Scientist: The target is a bacterial cupin type-2 domain-containing protein: MKNLFDKKNIDWSKEISEILATGSNVRVERIVSTGQSSPKDFWYDQEEFEWVCVIQGEGIIDWADGARRTLKVGDWVLISPHEKHRVSSTTKEPPCIWLAFFWKE

The starting nanobody, numbered sequentially like the target, is: QVQLQESGGGLVQPGGSLRLSCAASGLTFSYNDMGWFRQAPGKEREFVAMIAYGGTSADYADSVKGRFTISRDNGKNTVYLQMDSLKPEDTAVYYCAAVRHSHFPSYGADQYDSWGQGTQVTVSS

Backbone model:
């Protein structure tokens, strides 16, 4: 039985990502963060759409335009290609678990 | 399996320039943050630069800021390190490293999952 809340694959020194499924232009990832935060003015800019949901803990996403979302369990966002964003904070106890779908048109 | 291969090292005089390349295979390159580390004899491997997947943001060790530039070409599965104004203290074996997808930049050697074999850079009169 595969379970998104599995307590395996936790690394307290870094975020761990696991690919759960792939298609031609899509991948599904389970991502476990353990209290990490991004440096000021460091931004990700990706070619993919990213739909991402928090399923345990909490995470905060910042956008370069000043927008900010605190995601609690069940909250999700859609990040469009080239939206500059970062994860500015994640909970450590409990670890923040993300379910993410990445795709290109 | 992930394979990284550095090239472009060599002997150069102080004040000179070199461009290192790192070719990646066996991984989906666009899903990876990429980094350069260096190791001088008798010292631990130290962070030089990293570039986020997607290529927009990069960060540098203080000792190389303003002199080194990291870049990536996802179409060629290659990351580059342009090294200008080289100094004798830049002499080291330079290693390319990769870590799959991260919300966060990685600065510690222990955070990177894949490593190249290294290329020697020697800065000497």
């Amino acid at each position: 039985m595969k379970n998104l809340f599995d307590k395996k694959n936790i690394d307290w020194s870094k975020e761990i990502s696991e690919i759960l499924a792939t298609g031609s232009n899509v991948r599904v990832e389970r991502i476990v963060s353990t209290g990490q935060s991004s440096p000021k003015d460091f931004w990700y800019d990706q070619e993919e759409f990213e739909w991402v949901c928090v399923i345990q803990g909490e995470g905060i996403i910042d956008w370069a335009d000043g927008a900010r979302r605190t995601l609690k369990v069940g909250d999700w966002v859609l990040i469009s290609p080239h939206e500059k964003h970062r994860v500015s904070s994640t909970t450590k106890e409990p670890p923040c678990i993300w379910l993410a779908f990445f795709w290109k048109e | 399996q992930v394979q990284l291969q550095e090239s472009g090292g060599g002997l150069v005089q102080p004040g000179g320039s070199l461009r290192l390349s790192c070719a990646a295979s066996g991984l989906t390159f666009s899903y990876n943050d990429m980094g350069w580390f260096r190791q001088a004899p008798g010292k631990e491997r130290e962070f030089v630069a990293m570039i986020a997947y997607g290529g927009t943001s990069a960060d540098y060790a203080d000792s190389v800021k303003g002199r080194f530039t990291i870049s990536r070409d996802n179409g060629k599965n290659t990351v580059y390190l342009q090294m200008d104004s080289l100094k004798p203290e830049d002499t080291a074996v330079y290693y390319c490293a990769a870590v799959r997808h991260s919300h966060f930049p990685s600065y510690g050697a222990d955070q990177y999952d894949s490593w190249g074999q290294g290329t020697q850079v020697t800065v000497s009169s």

Colleague: Every structure and effect on binding here is a computational prediction, not a measurement.

Scientist: Is D33L, in CDR1, likely to make the binder stickier toward the target?

Colleague: No, it is predicted to be less sticky. The binder's aspartate hydrogen-bonds to target Y44, whereas leucine cannot and only grazes F42 and Y44. It seems to give up a polar contact for little packing, so the parent sequence stays.

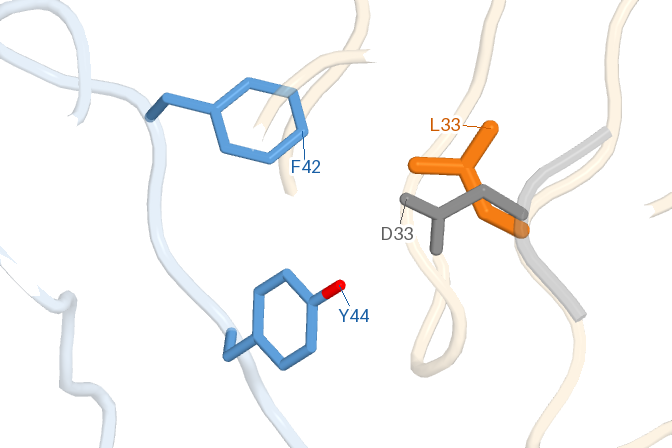
D33L beside target F42 and Y44, with the old side chain gray, the new one orange and target residues blue. Here and below, any dashes link polar atoms that lie close in one sampled model; only those that persist from model to model count as bonds in the text.

Scientist: How does S57F/P105Y look for binding?

Colleague: Very poor; predicted binding deteriorates sharply. In the parent sequence, S57 in CDR2 hydrogen-bonds to the backbone of target W43 and rests on F42, while P105 in CDR3 lies against target P39 and F42. Two large rings may crowd this loop, but the mutant has no reliable modelled placement, so its contacts are unknown.

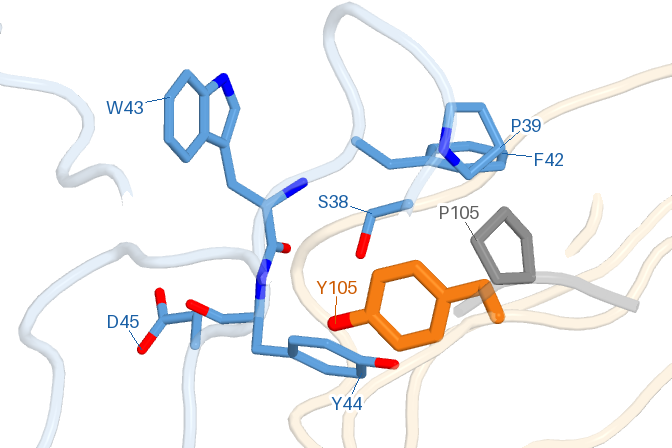
P105Y near target S38, P39, F42, W43, Y44 and D45.

Scientist: Is it true that M50E/D113G would leave binding unaffected?

Colleague: No, predicted binding would drop steeply. M50 in CDR2 lies against target F42, and D113 in CDR3 forms a salt bridge with target K14. The mutant cannot be positioned with confidence. Putting a charge beside an aromatic ring and removing an ion pair could each hurt.

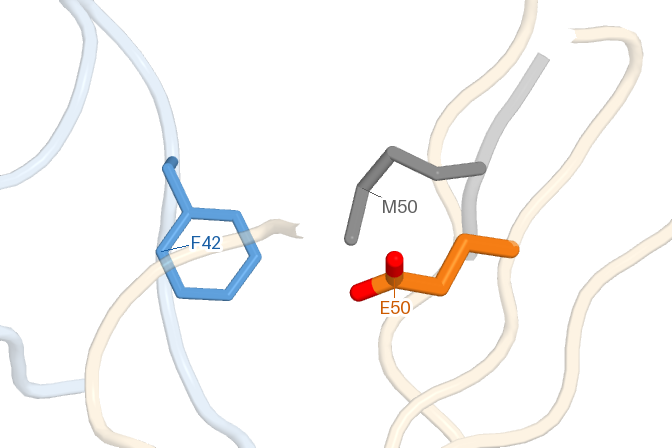
M50E near target F42.

Scientist: Would S102G, in CDR3, strengthen how the binder grips the target?

Colleague: Yes, it strengthens the predicted grip and becomes the parent sequence. The serine's backbone hydrogen bond to target Y44 disappears, and glycine only brushes E15 and Y44. Elsewhere, binder Y31 reaches target I19, S57 bonds to the D45 backbone and H101 bonds to R27, although binder D33 and H103 lose hydrogen bonds. The loop may settle differently, but these mixed changes don't clearly explain the gain.

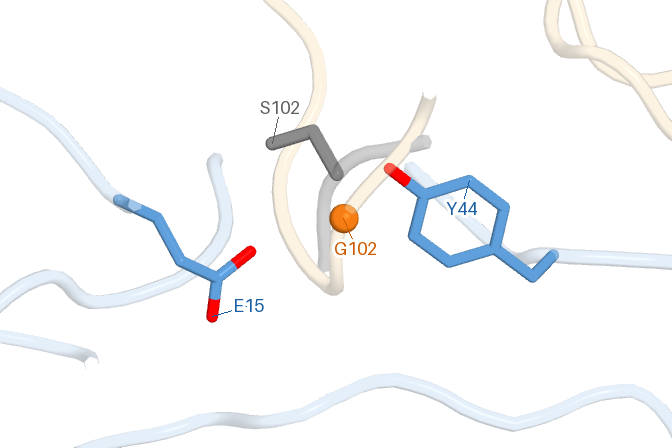
S102G beside target E15 and Y44.

Scientist: How does binding shift, if at all, with T56H/H101F?

Colleague: It shifts downward in the prediction, so we keep the parent sequence. In CDR2, H56 gains a hydrogen bond and packing with target D45, which threonine scarcely reaches. In CDR3, however, H101 had bonded to target R27 and E29 and leaned on target F102, while phenylalanine merely skims S17. Losing a polar ring between opposite charges is the likelier cost, though the mutations aren't separated.

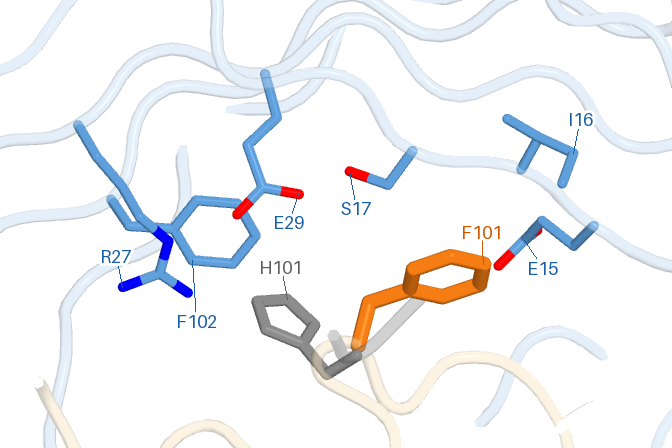
H101F near target E15, I16, S17, R27, E29 and F102.

Scientist: Is Y31V/F104Y/P105T likely to make the binder stickier?

Colleague: No, it is predicted to be far less sticky. Valine in CDR1 keeps target R27 but loses I19. Binder F104 nestles among target E15, Q36, S37, S38, V87 and T90, whereas tyrosine retains only E15 and Q36, perhaps because its hydroxyl doesn't fit. T105 keeps P39 and hydrogen-bonds to Y44, but loses proline's packing on F42 and Y44. All three shed packing, so the blame may be shared.

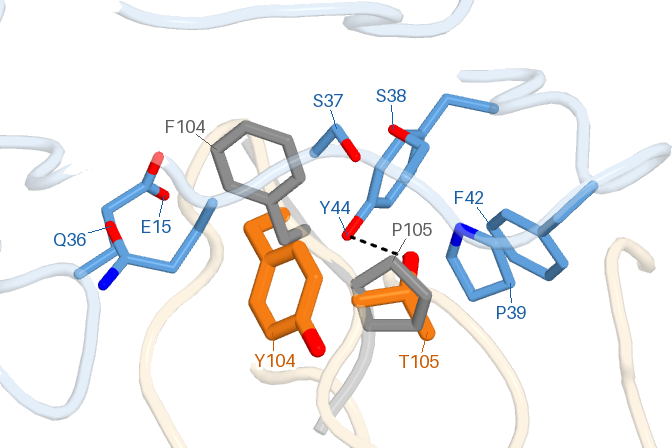
F104Y and P105T near target E15, Q36, S37, S38, P39, F42 and Y44.

Scientist: How does Y31E/R100W look for binding?

Colleague: Very poor, with a large predicted decline. Binder E31 forms a salt bridge with target R27, but loses I19 and sits near the like-charged E48. In CDR3, R100 had hydrogen-bonded to target S17, lain against I19 and paired with E29; tryptophan abandons these and rests on R27. Charge repulsion and the loss of both contacts with I19 may contribute.

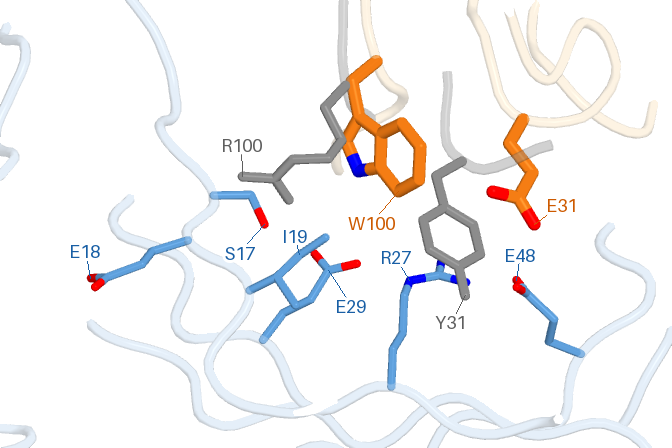
R100W and Y31E near target S17, E18, I19, R27, E29 and E48.

Scientist: Is it true that N32Y/R100F/H103R would leave binding unaffected?

Colleague: No, predicted binding would rise, making this the parent sequence. Binder position 32 has no lasting target contact before or after. F100 gives up arginine's polar bonds but, unlike tryptophan, stays against target S17, I19 and E29. R103 preserves histidine's packing on target E15, I31, V87 and W98, and turns a hydrogen bond with target E50 into a salt bridge. A long, positive side chain plausibly suits this partly greasy, partly acidic pocket, though no single mutation can take the credit.

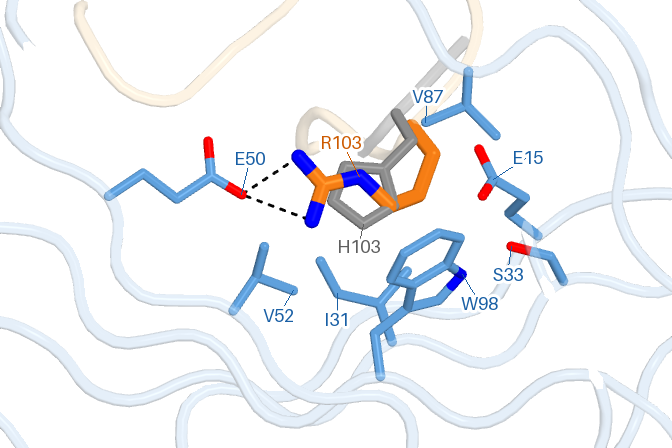
H103R among target E15, I31, S33, E50, V52, V87 and W98.

Scientist: Would H101R/Y107P, both in CDR3, strengthen the grip?

Colleague: No, it greatly weakens the predicted grip. R101 forms a salt bridge with target E29 and still touches target F102, but brings a positive charge close to R27, where histidine made a hydrogen bond. Proline also loses Y107's contact with target P39. Either change could be costly.

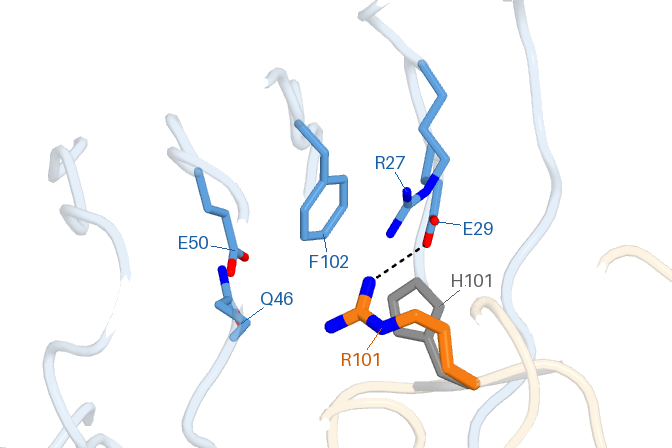
H101R near target R27, E29, Q46, E50 and F102.

Scientist: Can you tell me how binding shifts with D59R, in CDR2?

Colleague: It is predicted to shift downward. The aspartate hardly meets target F42, while arginine leans on it and forms a salt bridge with target D41. Those contacts look favorable and don't explain the decline. The parent sequence stands.

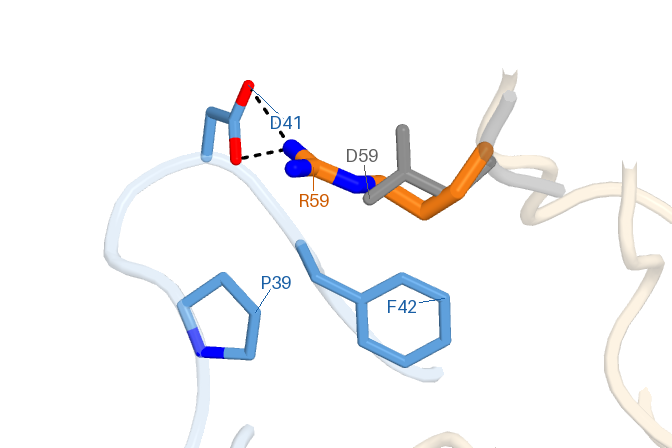
D59R near target P39, D41 and F42.

Scientist: Is Q111W, in CDR3, likely to make the binder stickier?

Colleague: No, it is expected to be less sticky. Glutamine only brushes target S13 and K14, while tryptophan spreads over K14, E15 and Q36 and makes a backbone hydrogen bond to K14. Again the added contacts don't account for the result, although a large hydrophobic ring may be ill suited to such polar neighbors.

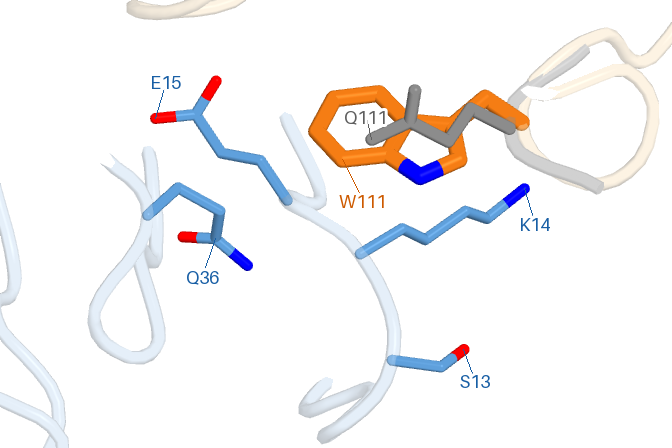
Q111W beside target S13, K14, E15 and Q36.

Scientist: How does Y107P alone look for binding?

Colleague: Poor; predicted binding deteriorates. Tyrosine rests on target P39, and proline makes no stable contact. Aromatic rings pack well against proline, so that loss probably matters, and the backbone may also be constrained. The drop is smaller than with H101R/Y107P on the same parent sequence, suggesting that H101R adds its own penalty.

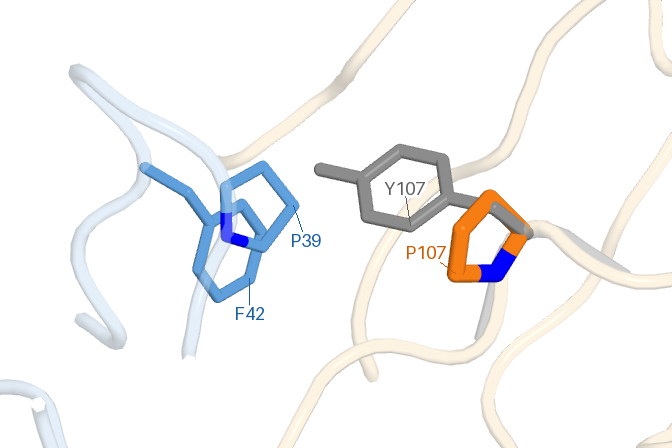
Y107P near target P39 and F42.

Scientist: Is it true that T56R/G102S would leave binding unaffected?

Colleague: No, it would rise in the prediction, and this becomes the parent sequence. Where threonine barely reaches target D45, R56 lies along D45 and H82 and forms a salt bridge with E47, a natural match for this acidic loop. The restored S102 hydrogen-bonds to target E15 and regains its backbone bond to Y44. Binder R103 now pairs with E15 and bonds to target S33, while Y53 switches from Q46 to E48. Since glycine was favored earlier, serine may depend on its new surroundings, or R56 may supply the gain.

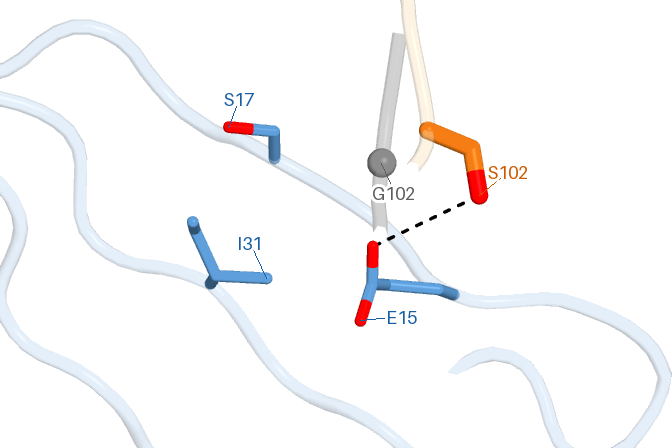
G102S beside target E15, S17 and I31.

Scientist: Would R103K strengthen the grip?

Colleague: No, it weakens the modelled grip. Lysine keeps the backbone bond to target E15 and the packing on E15, V87 and W98. It trades the E15 salt bridge for one with target E50, and loses target I31 and S33. Positive charge alone seems insufficient; arginine's broad, flat tip probably fills and bonds across the pocket better.

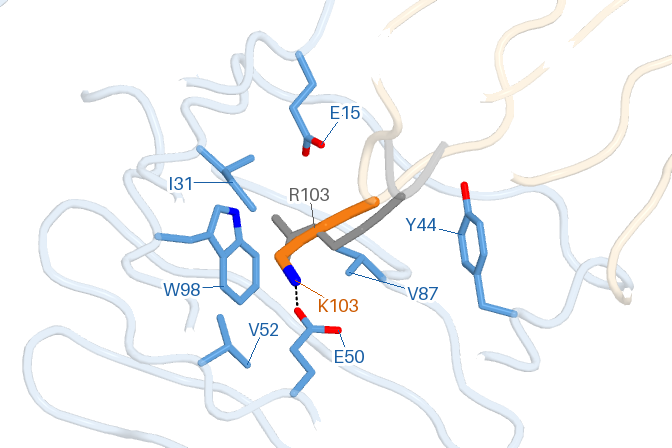
R103K among target E15, I31, Y44, E50, V52, V87 and W98.

Scientist: How does binding shift, if at all, with D59S/R103N/Y107M?

Colleague: It shifts far downward in the prediction. S59 touches target F42, as the aspartate now does. N103 hydrogen-bonds to target E15 and Y44 but, being short and neutral, loses the salt bridge and the contacts with target I31, S33 and W98. M107 only grazes P39. The last two mutations echo earlier losses at those positions, though their shares are unknown.

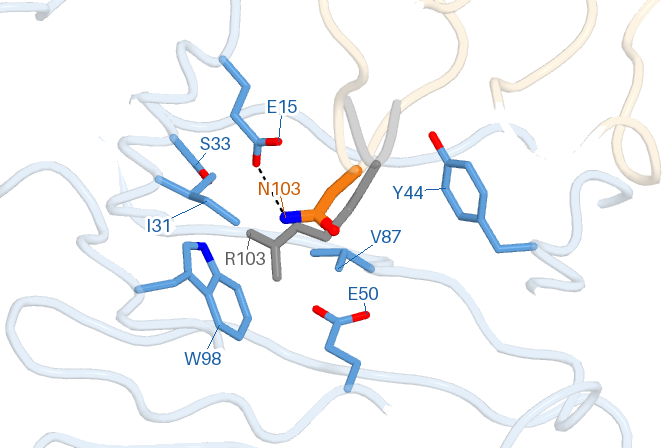
R103N among target E15, I31, S33, Y44, E50, V87 and W98.

Scientist: Is R56S/H101K/R103H likely to make the binder stickier?

Colleague: No, it is predicted to be less sticky. S56 loses target E47 and H82 and scarcely reaches D45. K101 pairs with target E29 but, like arginine, crowds R27 with a like charge. H103 keeps the pocket packing and hydrogen-bonds to target E15 and E50, but has no salt bridge. Each mutation could contribute.

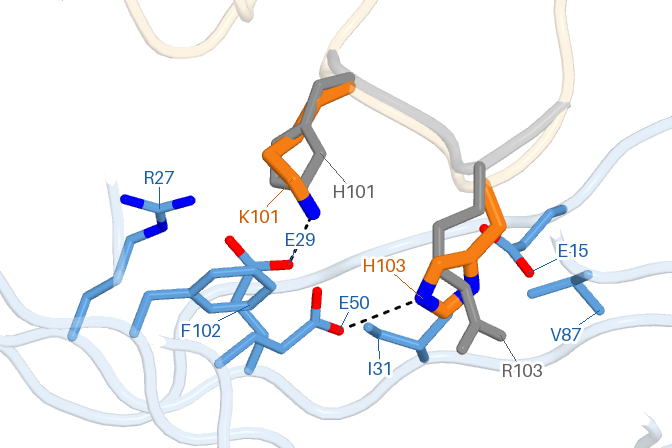
R103H and H101K near target E15, R27, E29, I31, E50, V87 and F102.

Scientist: Which design is best overall?

Colleague: The one carrying N32Y/T56R/R100F/H103R, with position 102 back to serine. It has a confidently modelled interface and is predicted to bind far better than the start: QVQLQESGGGLVQPGGSLRLSCAASGLTFSYYDMGWFRQAPGKEREFVAMIAYGGRSADYADSVKGRFTISRDNGKNTVYLQMDSLKPEDTAVYYCAAVFHSRFPSYGADQYDSWGQGTQVTVSS

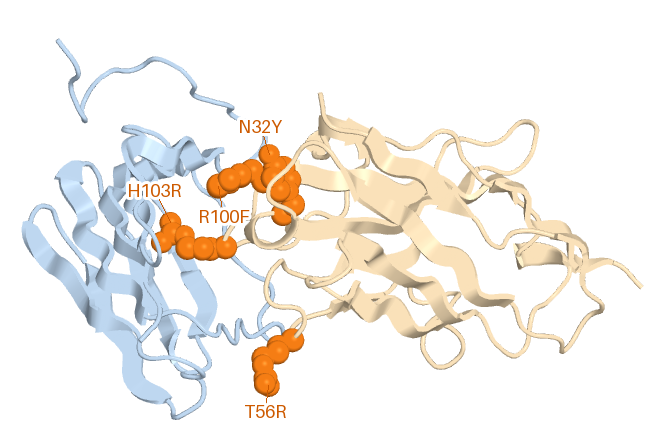
The final complex, with the target pale blue, the binder pale orange and side chains that differ from the start as orange spheres.

Scientist: So what does this target want from a binder?

Colleague: The predictions favor an interface centered on CDR3. Binder 103 does best as arginine, reaching past target I31, V87 and W98 to acidic partners, with phenylalanine at 104 against Q36 to S38. Histidine at 101 suits the oppositely charged target R27 and E29. The best design also has phenylalanine at 100 and tyrosine at 31 covering target I19, and a small residue at 102.

Around target P39 and F42, the predictions favor keeping binder M50, S57, P105 and Y107. Arginine at 56 appears to suit target D45 and E47, and D113 complements K14. Apart from Y107, support for these comes from combined mutations.

They disfavor a positive charge at binder 101, shorter residues or lysine at 103, leucine at 33, proline at 107 and paired bulky rings at 57 and 105. Extra contacts are no guarantee either: R59 and W111 both add them while predicted binding falls.